The target is an AMP-binding protein from Pseudomonas aeruginosa.

Target sequence: AAGVHGEIELSYRELNRRANVLAHRLRAEGVGPDVPVGIAMQRSPELVVALLAALKAGGAYVPMDPSYPAERLAFLAEDSGIGLLLTQTFLQDELPFNAQLTNLCLDDPSLF

Starting minibinder sequence: QTVSIREFLDVREEFAGRAEAFVEEAAALGDAAIERLARRHARRLKRRAIEMYMERDPSKSPEESRADIRRRFDRLVARYRRELQ

This is the structural model for those sequences.
Amino acid sequence: AAGVHGEIELSYRELNRRANVLAHRLRAEGVGPDVPVGIAMQRSPELVVALLAALKAGGAYVPMDPSYPAERLAFLAEDSGIGLLLTQTFLQDELPFNAQLTNLCLDDPSLF
Amino acid sequence: QTVSIREFLDVREEFAGRAEAFVEEAAALGDAAIERLARRHARRLKRRAIEMYMERDPSKSPEESRADIRRRFDRLVARYRRELQ
Repeated sequence: AAGVHGEIELSYRELNRRANVLAHRLRAEGVGPDVPVGIAMQRSPELVVALLAALKAGGAYVPMDPSYPAERLAFLAEDSGIGLLLTQTFLQDELPFNAQLTNLCLDDPSLF
Repeated sequence: QTVSIREFLDVREEFAGRAEAFVEEAAALGDAAIERLARRHARRLKRRAIEMYMERDPSKSPEESRADIRRRFDRLVARYRRELQ
């Protein structure tokens, strides 16, 4: 039936538009085949946008599931050498990442 | 014309796994140059699978779409496998 609650759904056109805008920003930040971007986000439309943008920019990303223990997340960030994190505003204060890591919060509509 | 988050992530995981299996197959040949080429092809395979999903015919069922993507993906793998020789 039409009322089945699947996961959040995105307009294909809007998803692609946002991913293109973000991909340009990622390249401007230096993201590419050898320069990864971290992605720490809950399952959401923003996560899909982040993944598509990383692929469009060169495909180098480090998935950092917010449900991982804090010590594991910190290790992933240190080991990968990322300088840029795609995340969500409500996660910023709860994630164990170094303040020098540049954050982009994809739930901020002004980013698009 | 919407994208299911769950379906998107499922497609990504399935085909990333298949692309990595292709790399493992090539790496078993023991030639570093062949493995490097296979890793480049694997990145292309991962990207193509997502593009095929995003370009899918919305009139087809999810099952039909997934089957179509698998067939197209397998053709690319076969082509890239031949290029390793």

Each effect described here reflects how a computer model rates the interface, so structures and outcomes alike are predicted, not measured.

The first candidate carries the binder mutations V3I, R44K and K46M, and it outperforms the starting design in silico. The starting design cannot be placed reliably on the target, but this one can. I3, in the N-terminal loop, forms a backbone hydrogen bond with target L10 and rests against target Y12 and L15, a hydrophobic spot that plausibly suits the larger side chain. K44 and M46, in helix 2, make no lasting contact. The three share the credit and are all kept in what becomes the current lead.

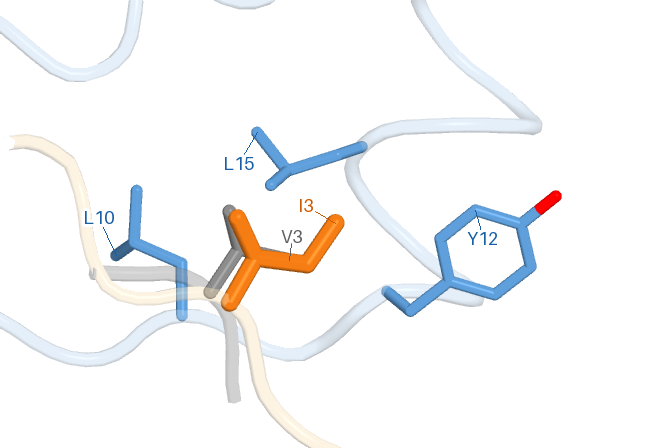
V3I beside target L10, Y12 and L15, with the old side chain in gray, the new one in orange and target residues in blue. Each close-up shows one of several predicted models, with close polar atoms joined by dashes; a bond that most other predictions lack is treated as absent in the text.

R43W, in binder helix 2, is predicted to improve binding. The arginine lay against target A60, whereas the tryptophan meets target P36, V62 and S80, a largely nonpolar surface that probably suits a broad ring. Elsewhere, binder R39 gains a salt bridge to target D79, and binder R6 loses one to target E7. W43 is carried forward.

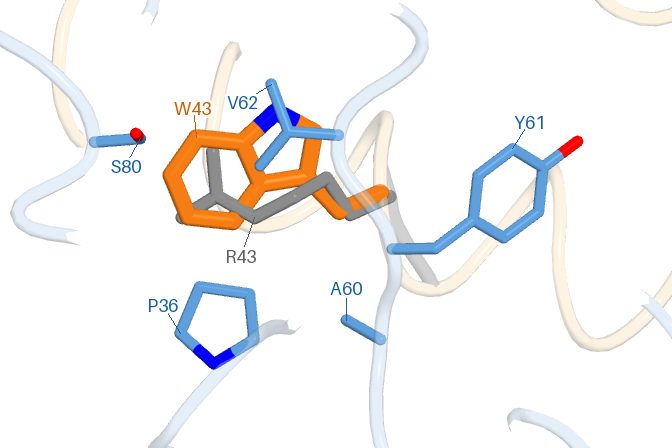
R43W with target P36, A60, V62 and S80, the old binder overlaid on the new pose.

Together, Q1M, I3W and E51F score far below the current lead. Binder Q1 had a backbone hydrogen bond to target Y12, I3 sat against target Y12 and L15, and E51 in helix 2 touched target L55. The candidate has no dependable pose. The new aromatic rings may be too bulky, though no single mutation can be blamed, and all are dropped.

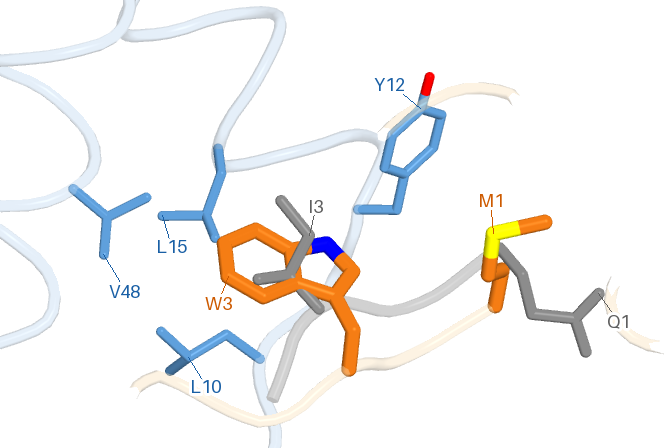
I3W and Q1M near target L10, Y12, L15 and V48.

The pair I3V and S4G underperforms in silico and is not kept. In the binder's N-terminal loop, valine shortens the side chain that met target Y12 and L15, while glycine removes the serine that hydrogen-bonded to target E7. The placement becomes uncertain again. Less hydrophobic contact, a floppier loop, or both could be responsible.

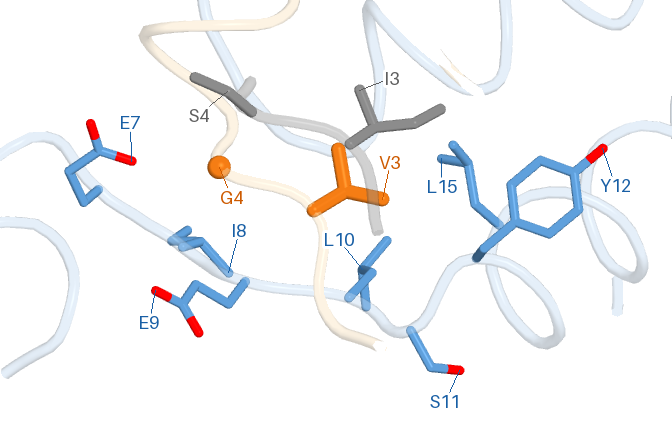
I3V and S4G alongside target E7, L10, Y12 and L15.

Combining S4A, I5R and R40V is expected to hurt badly. Binder I5, in helix 1, nestled among target I8, L10, P45 and V48, an unpromising setting for a charge. Alanine cannot supply the hydroxyl of S4, nor can valine replace the salt bridge and hydrogen bond from R40 in helix 2 to target D79. No clear pose emerges to separate these possibilities, and the lead stands.

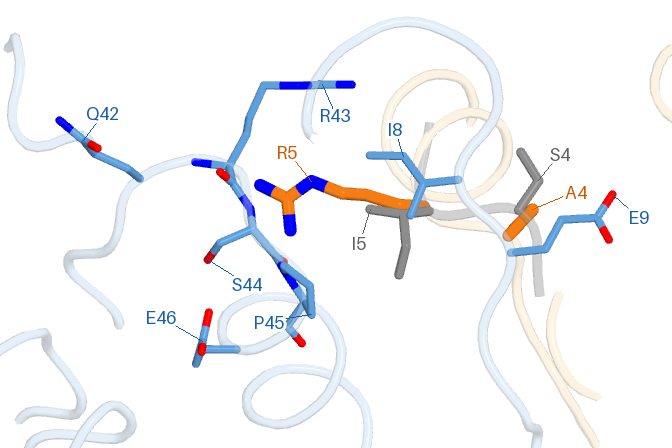
I5R and S4A near target I8, R43, S44 and P45, the variant overlaid on the earlier design's pose.

With F8Y and R56K, the candidate falls far below the current lead and is discarded. Binder F8, in helix 1, lay against target V48, L51 and L52, while R56, in a loop, had no stable partner. The model now finds no convincing arrangement. Suspicion falls on F8Y, since a hydroxyl is costly to bury among aliphatic side chains, but it is not tested alone.

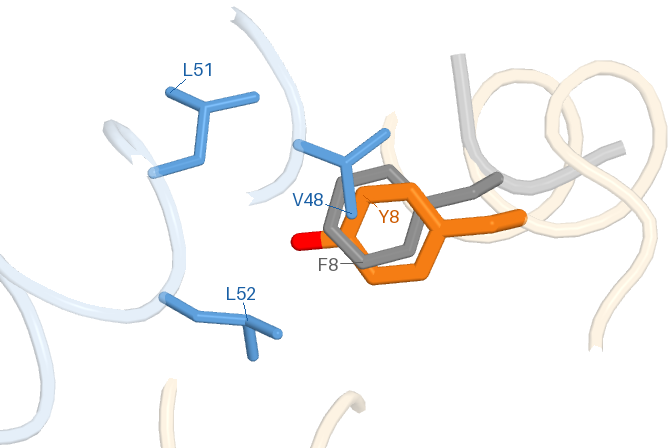
F8Y next to target V48, L51 and L52.

E13P with I50L is predicted to impair binding severely. Binder E13 formed a salt bridge with target R43, and I50 in helix 2 only grazed target L55. Proline removes the charge and may also distort helix 1, which makes it the likelier cause of the now unresolved pose. Neither mutation is retained.

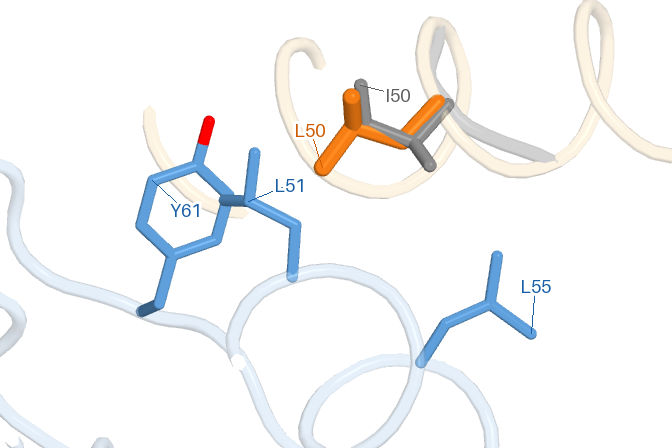
I50L near target L51, L55 and Y61, the variant overlaid on the earlier design's pose.

On its own, E51V scores far below the current lead. The glutamate in binder helix 2 leaned on target L55, and with valine the complex has no reliable placement. That contact does not explain the result, since a leucine should welcome a nonpolar neighbor. The earlier candidate with phenylalanine here also fared badly, so glutamate's charge or helix-forming tendency may matter. E51 stays.

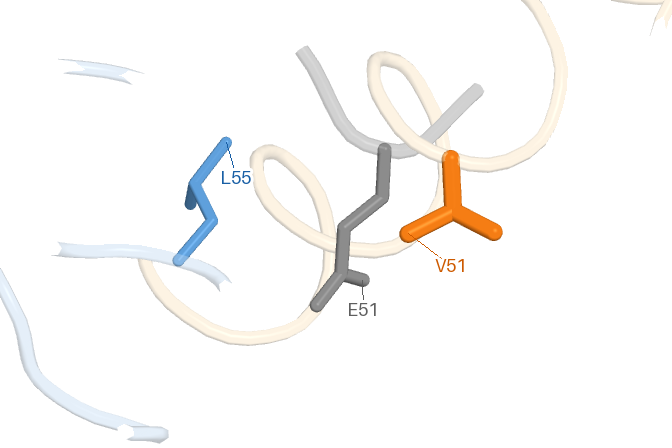
E51V beside target L55.

The helix 1 mutations R6I and L9A underperform by a wide margin in silico. Binder R6 touched target G6, and L9 fitted against target R43, L47 and V48. Alanine probably leaves much of that space empty, although the uncertain pose prevents a direct comparison and R6I may contribute. Both are set aside.

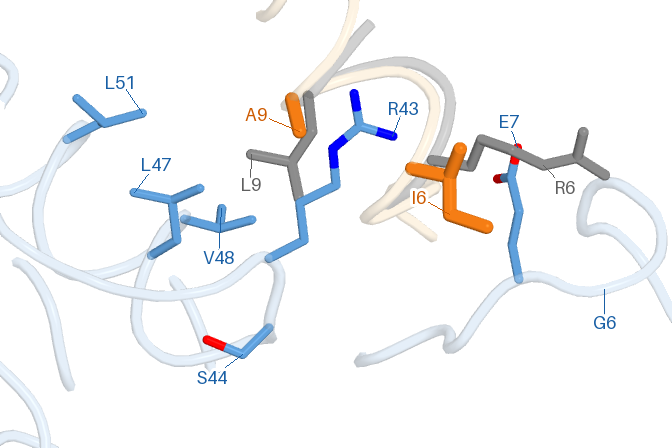
L9A and R6I with target G6, R43, L47 and V48.

Q1L, F8L and R12M together are expected to hurt greatly, so the lead is unchanged. Binder Q1 had its backbone bond to target Y12, F8 covered target V48, L51 and L52, and R12 in helix 1 lay along target L51. The replacements are all hydrophobic, yet no trustworthy pose results. Shape evidently matters too, and leucine may cover too little of the patch under F8.

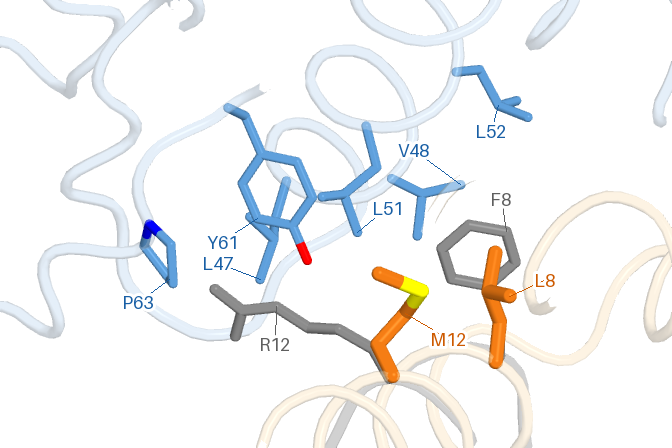
F8L and R12M near target V48, L51, L52 and Y61.

R39H, in binder helix 2, scores above the current lead. The arginine's salt bridge to target D79 gives way to histidine contact with target F75, and binder R6 regains its salt bridge to target E7. Contact with the aromatic ring may more than repay the lost charge pair. H39 is adopted.

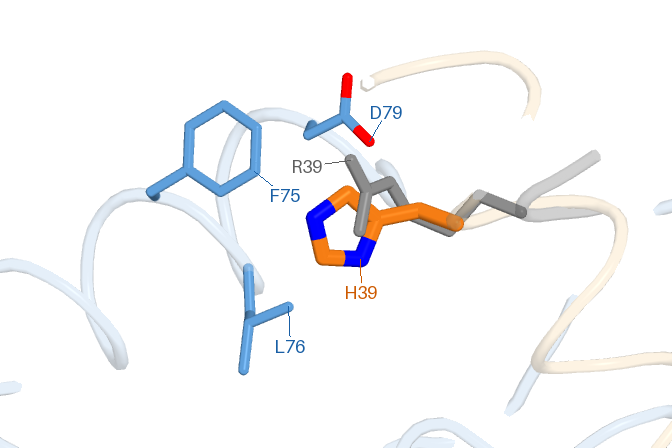
R39H beside target F75, L76 and D79.

The combination A32P, H39R and A78E is predicted to improve binding. The restored binder R39 now both lies against target F75 and pairs with target D79, and binder R36 also bridges to D79. Meanwhile, binder R6 loses target E7, and W43 loses target P36. Positions 32 in helix 2 and 78 in helix 3 make no lasting contact before or after, but could act indirectly, so the gain cannot be assigned to arginine alone. All three enter the lead.

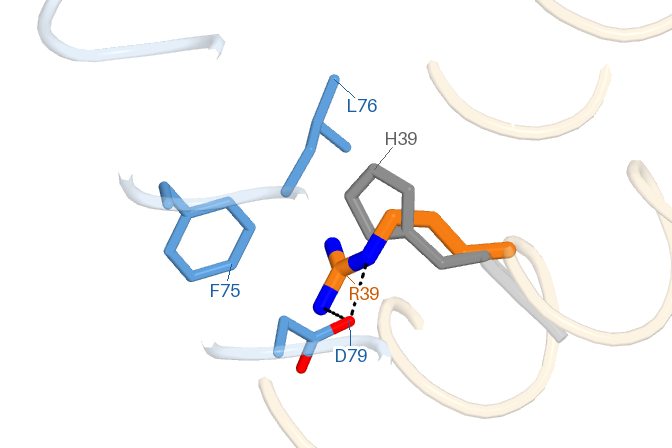
H39R beside target F75, L76 and D79.

Adding A16V and S65N is expected to help. Binder A16, in helix 1, had no regular partner, while valine just reaches target Y61 and P63. Position 65, in helix 3, has no steady contact either way. Binder W43 recovers target P36, and R47 trades a hydrogen bond to the backbone of target G58 for bonds to the backbones of L55 and G59. A small reseating of the binder may matter as much as the valine's light touch. Both mutations are kept.

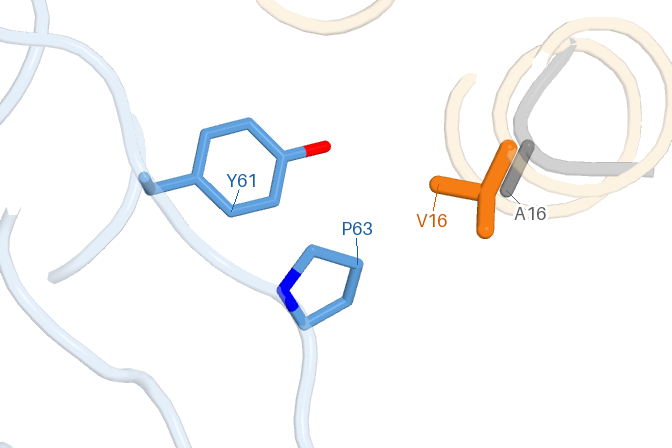
A16V near target Y61 and P63.

The reversal W43R scores about level with the current lead. Binder W43 spanned target P36, A60, V62 and S80, whereas arginine retains only A60, and the salt bridges from binder R39 and R40 to target D79 disappear. These losses do not account for the unchanged outcome. Tryptophan's earlier advantage seems to depend on the surrounding sequence. W43 remains.

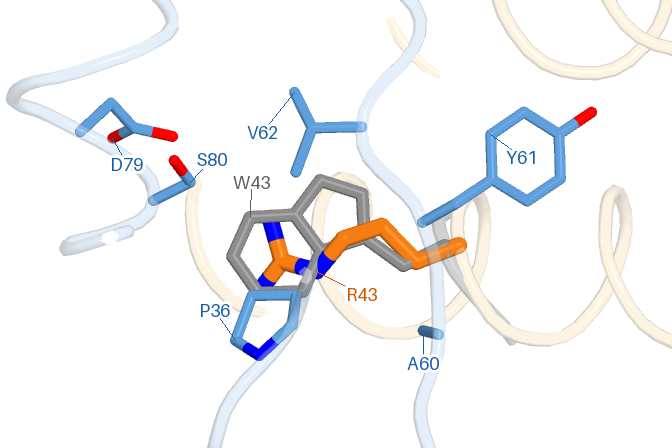
W43R with target P36, A60, V62, D79 and S80.

R6M and F8E, both in binder helix 1, are predicted to impair binding sharply. R6 had a hydrogen bond to target R43 involving the backbone, and F8 sat on target V48, L51 and L52. The model can no longer settle on a pose. Placing a carboxylate on that hydrophobic patch is the most plausible cause, and the pair is rejected.

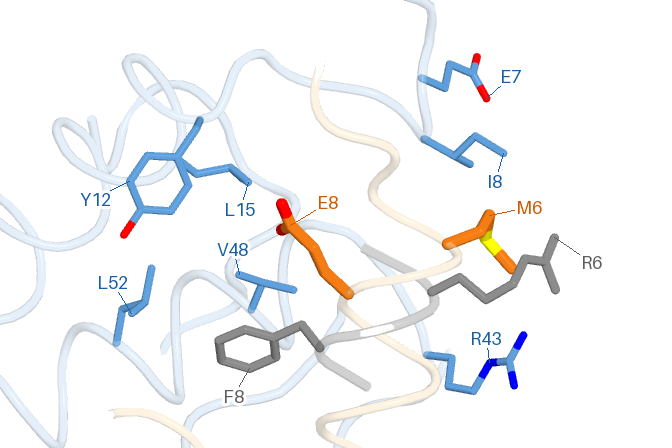
R6M and F8E near target E7, R43, V48 and L52.

A candidate with F8L, D10E and R12L scores far below the current lead and goes no further. In binder helix 1, L8 keeps target V48 but misses L51 and L52. E10 merely brushes target R43, where aspartate made a salt bridge, and L12 touches target L51 as arginine did. Binder R39 also loses target F75, and R40 loses target D79. The thinner contact at position 8 supports the idea that leucine is too small, though the losses are spread widely.

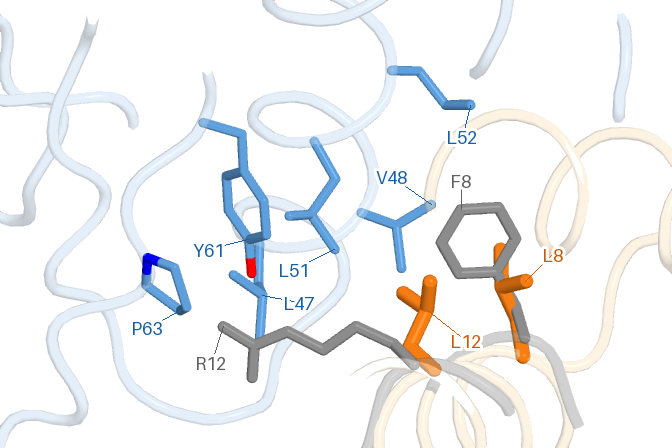
R12L and F8L with target V48, L51, L52 and Y61.

F8Y, R40Q and W43Y underperform heavily in silico. Binder Y8 reaches the same target V48, L51 and L52 as phenylalanine, so any penalty there may come from its hydroxyl. Neutral Q40 gives up the salt bridge and hydrogen bond to target D79, and Y43 holds target V62 and S80 but not P36 or A60. Since W43R shed similar contacts with little effect, F8Y is again a suspect. None is carried forward.

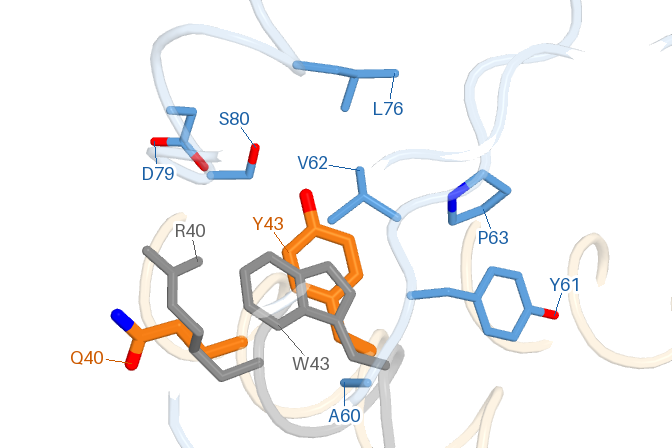
W43Y and R40Q near target A60, V62, D79 and S80.

The set D10E, R36F and R40K is expected to hurt. Binder E10 again only skims target R43 instead of forming a salt bridge. In helix 2, F36 loses arginine's faint contact with target D79, and K40, although still positive, loses its hold on D79 too. A new contact between binder R6 and target E7 does not compensate. These charge pairs seem to need the right geometry as well as the right sign, and the lead is retained.

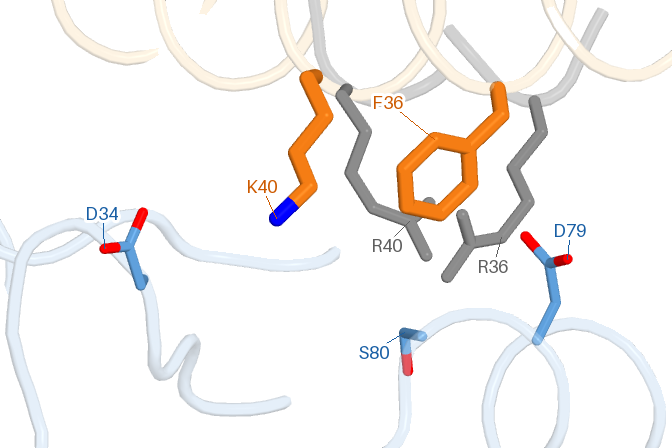
R40K and R36F near target D34, D79 and S80.

L9Q, R12M and I50M together score far below the current lead. Binder Q9 keeps target R43 and V48 and adds a hydrogen bond to the backbone of target S44, but loses L47. M12 makes only glancing contact with target L51 and Y61, where arginine lay firmly on L51. M50 adds target L51 to isoleucine's contact with L55, while binder F8 slips off target L52. The new contacts probably cannot offset a looser hydrophobic fit along helix 1, and the mutations are dropped.

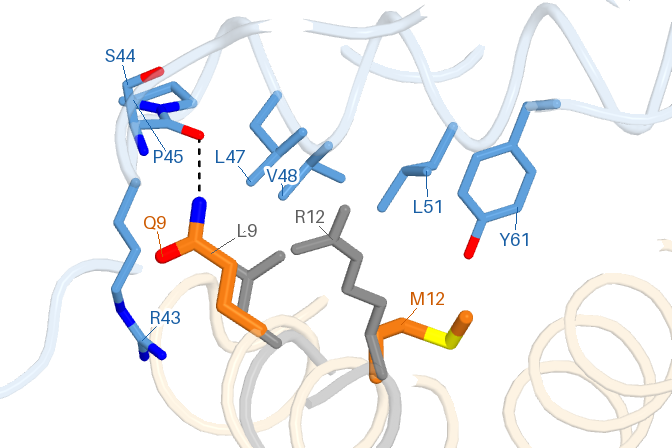
L9Q and R12M with target R43, S44, L47, V48 and L51.

The best design overall is the lead established by A16V and S65N, which also carries V3I, A32P, R43W, R44K, K46M and A78E. It far outperforms the starting design in silico, and its interface is predicted with confidence.

Final sequence: QTISIREFLDVREEFVGRAEAFVEEAAALGDPAIERLARRHAWKLMRRAIEMYMERDPSKSPEENRADIRRRFDRLVERYRRELQ

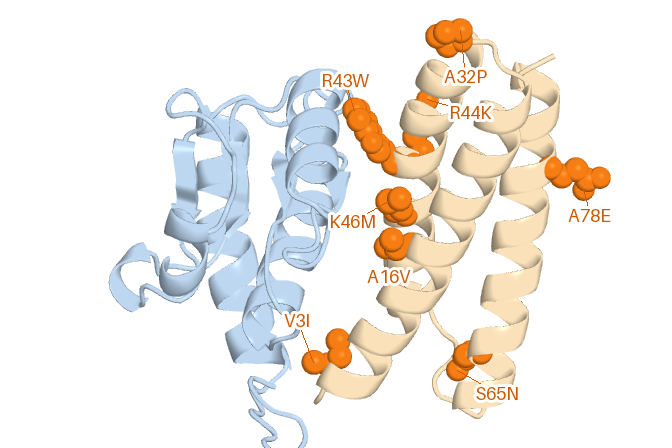
The whole final complex, with the target in pale blue, the binder in pale orange and side chains that differ from the start as orange spheres.

For this target, the predictions favor close-fitting hydrophobic side chains along the surface formed by its P45, L47, V48, L51 and L52, supplied by binder I5, F8 and L9. Every candidate that replaces one of these scores far lower, though always with other mutations present. Nearby, binder I3 and M54 cover target Y12, and Q1 hydrogen-bonds to its backbone. On helix 2, binder M46 meets target Y61 and P63, while R47, I50 and E51 gather around target L55. Tryptophan at binder position 43 covers target P36, A60, V62 and S80, although arginine does about as well in the final background.

Around these patches, the predictions favor complementary charges. Binder D10 and E13 face target R43, binder E20 pairs with target R72 and hydrogen-bonds to Y68, and binder R39 and R40 engage target D79, with R39 also resting on F75. They argue against polar or smaller residues at binder positions 5, 8 and 9, proline at 13 and valine at 51, the only one of these tested alone. Even swaps that preserve charge, such as D10E and R40K, are best treated with caution, because the modelled salt bridges do not survive them.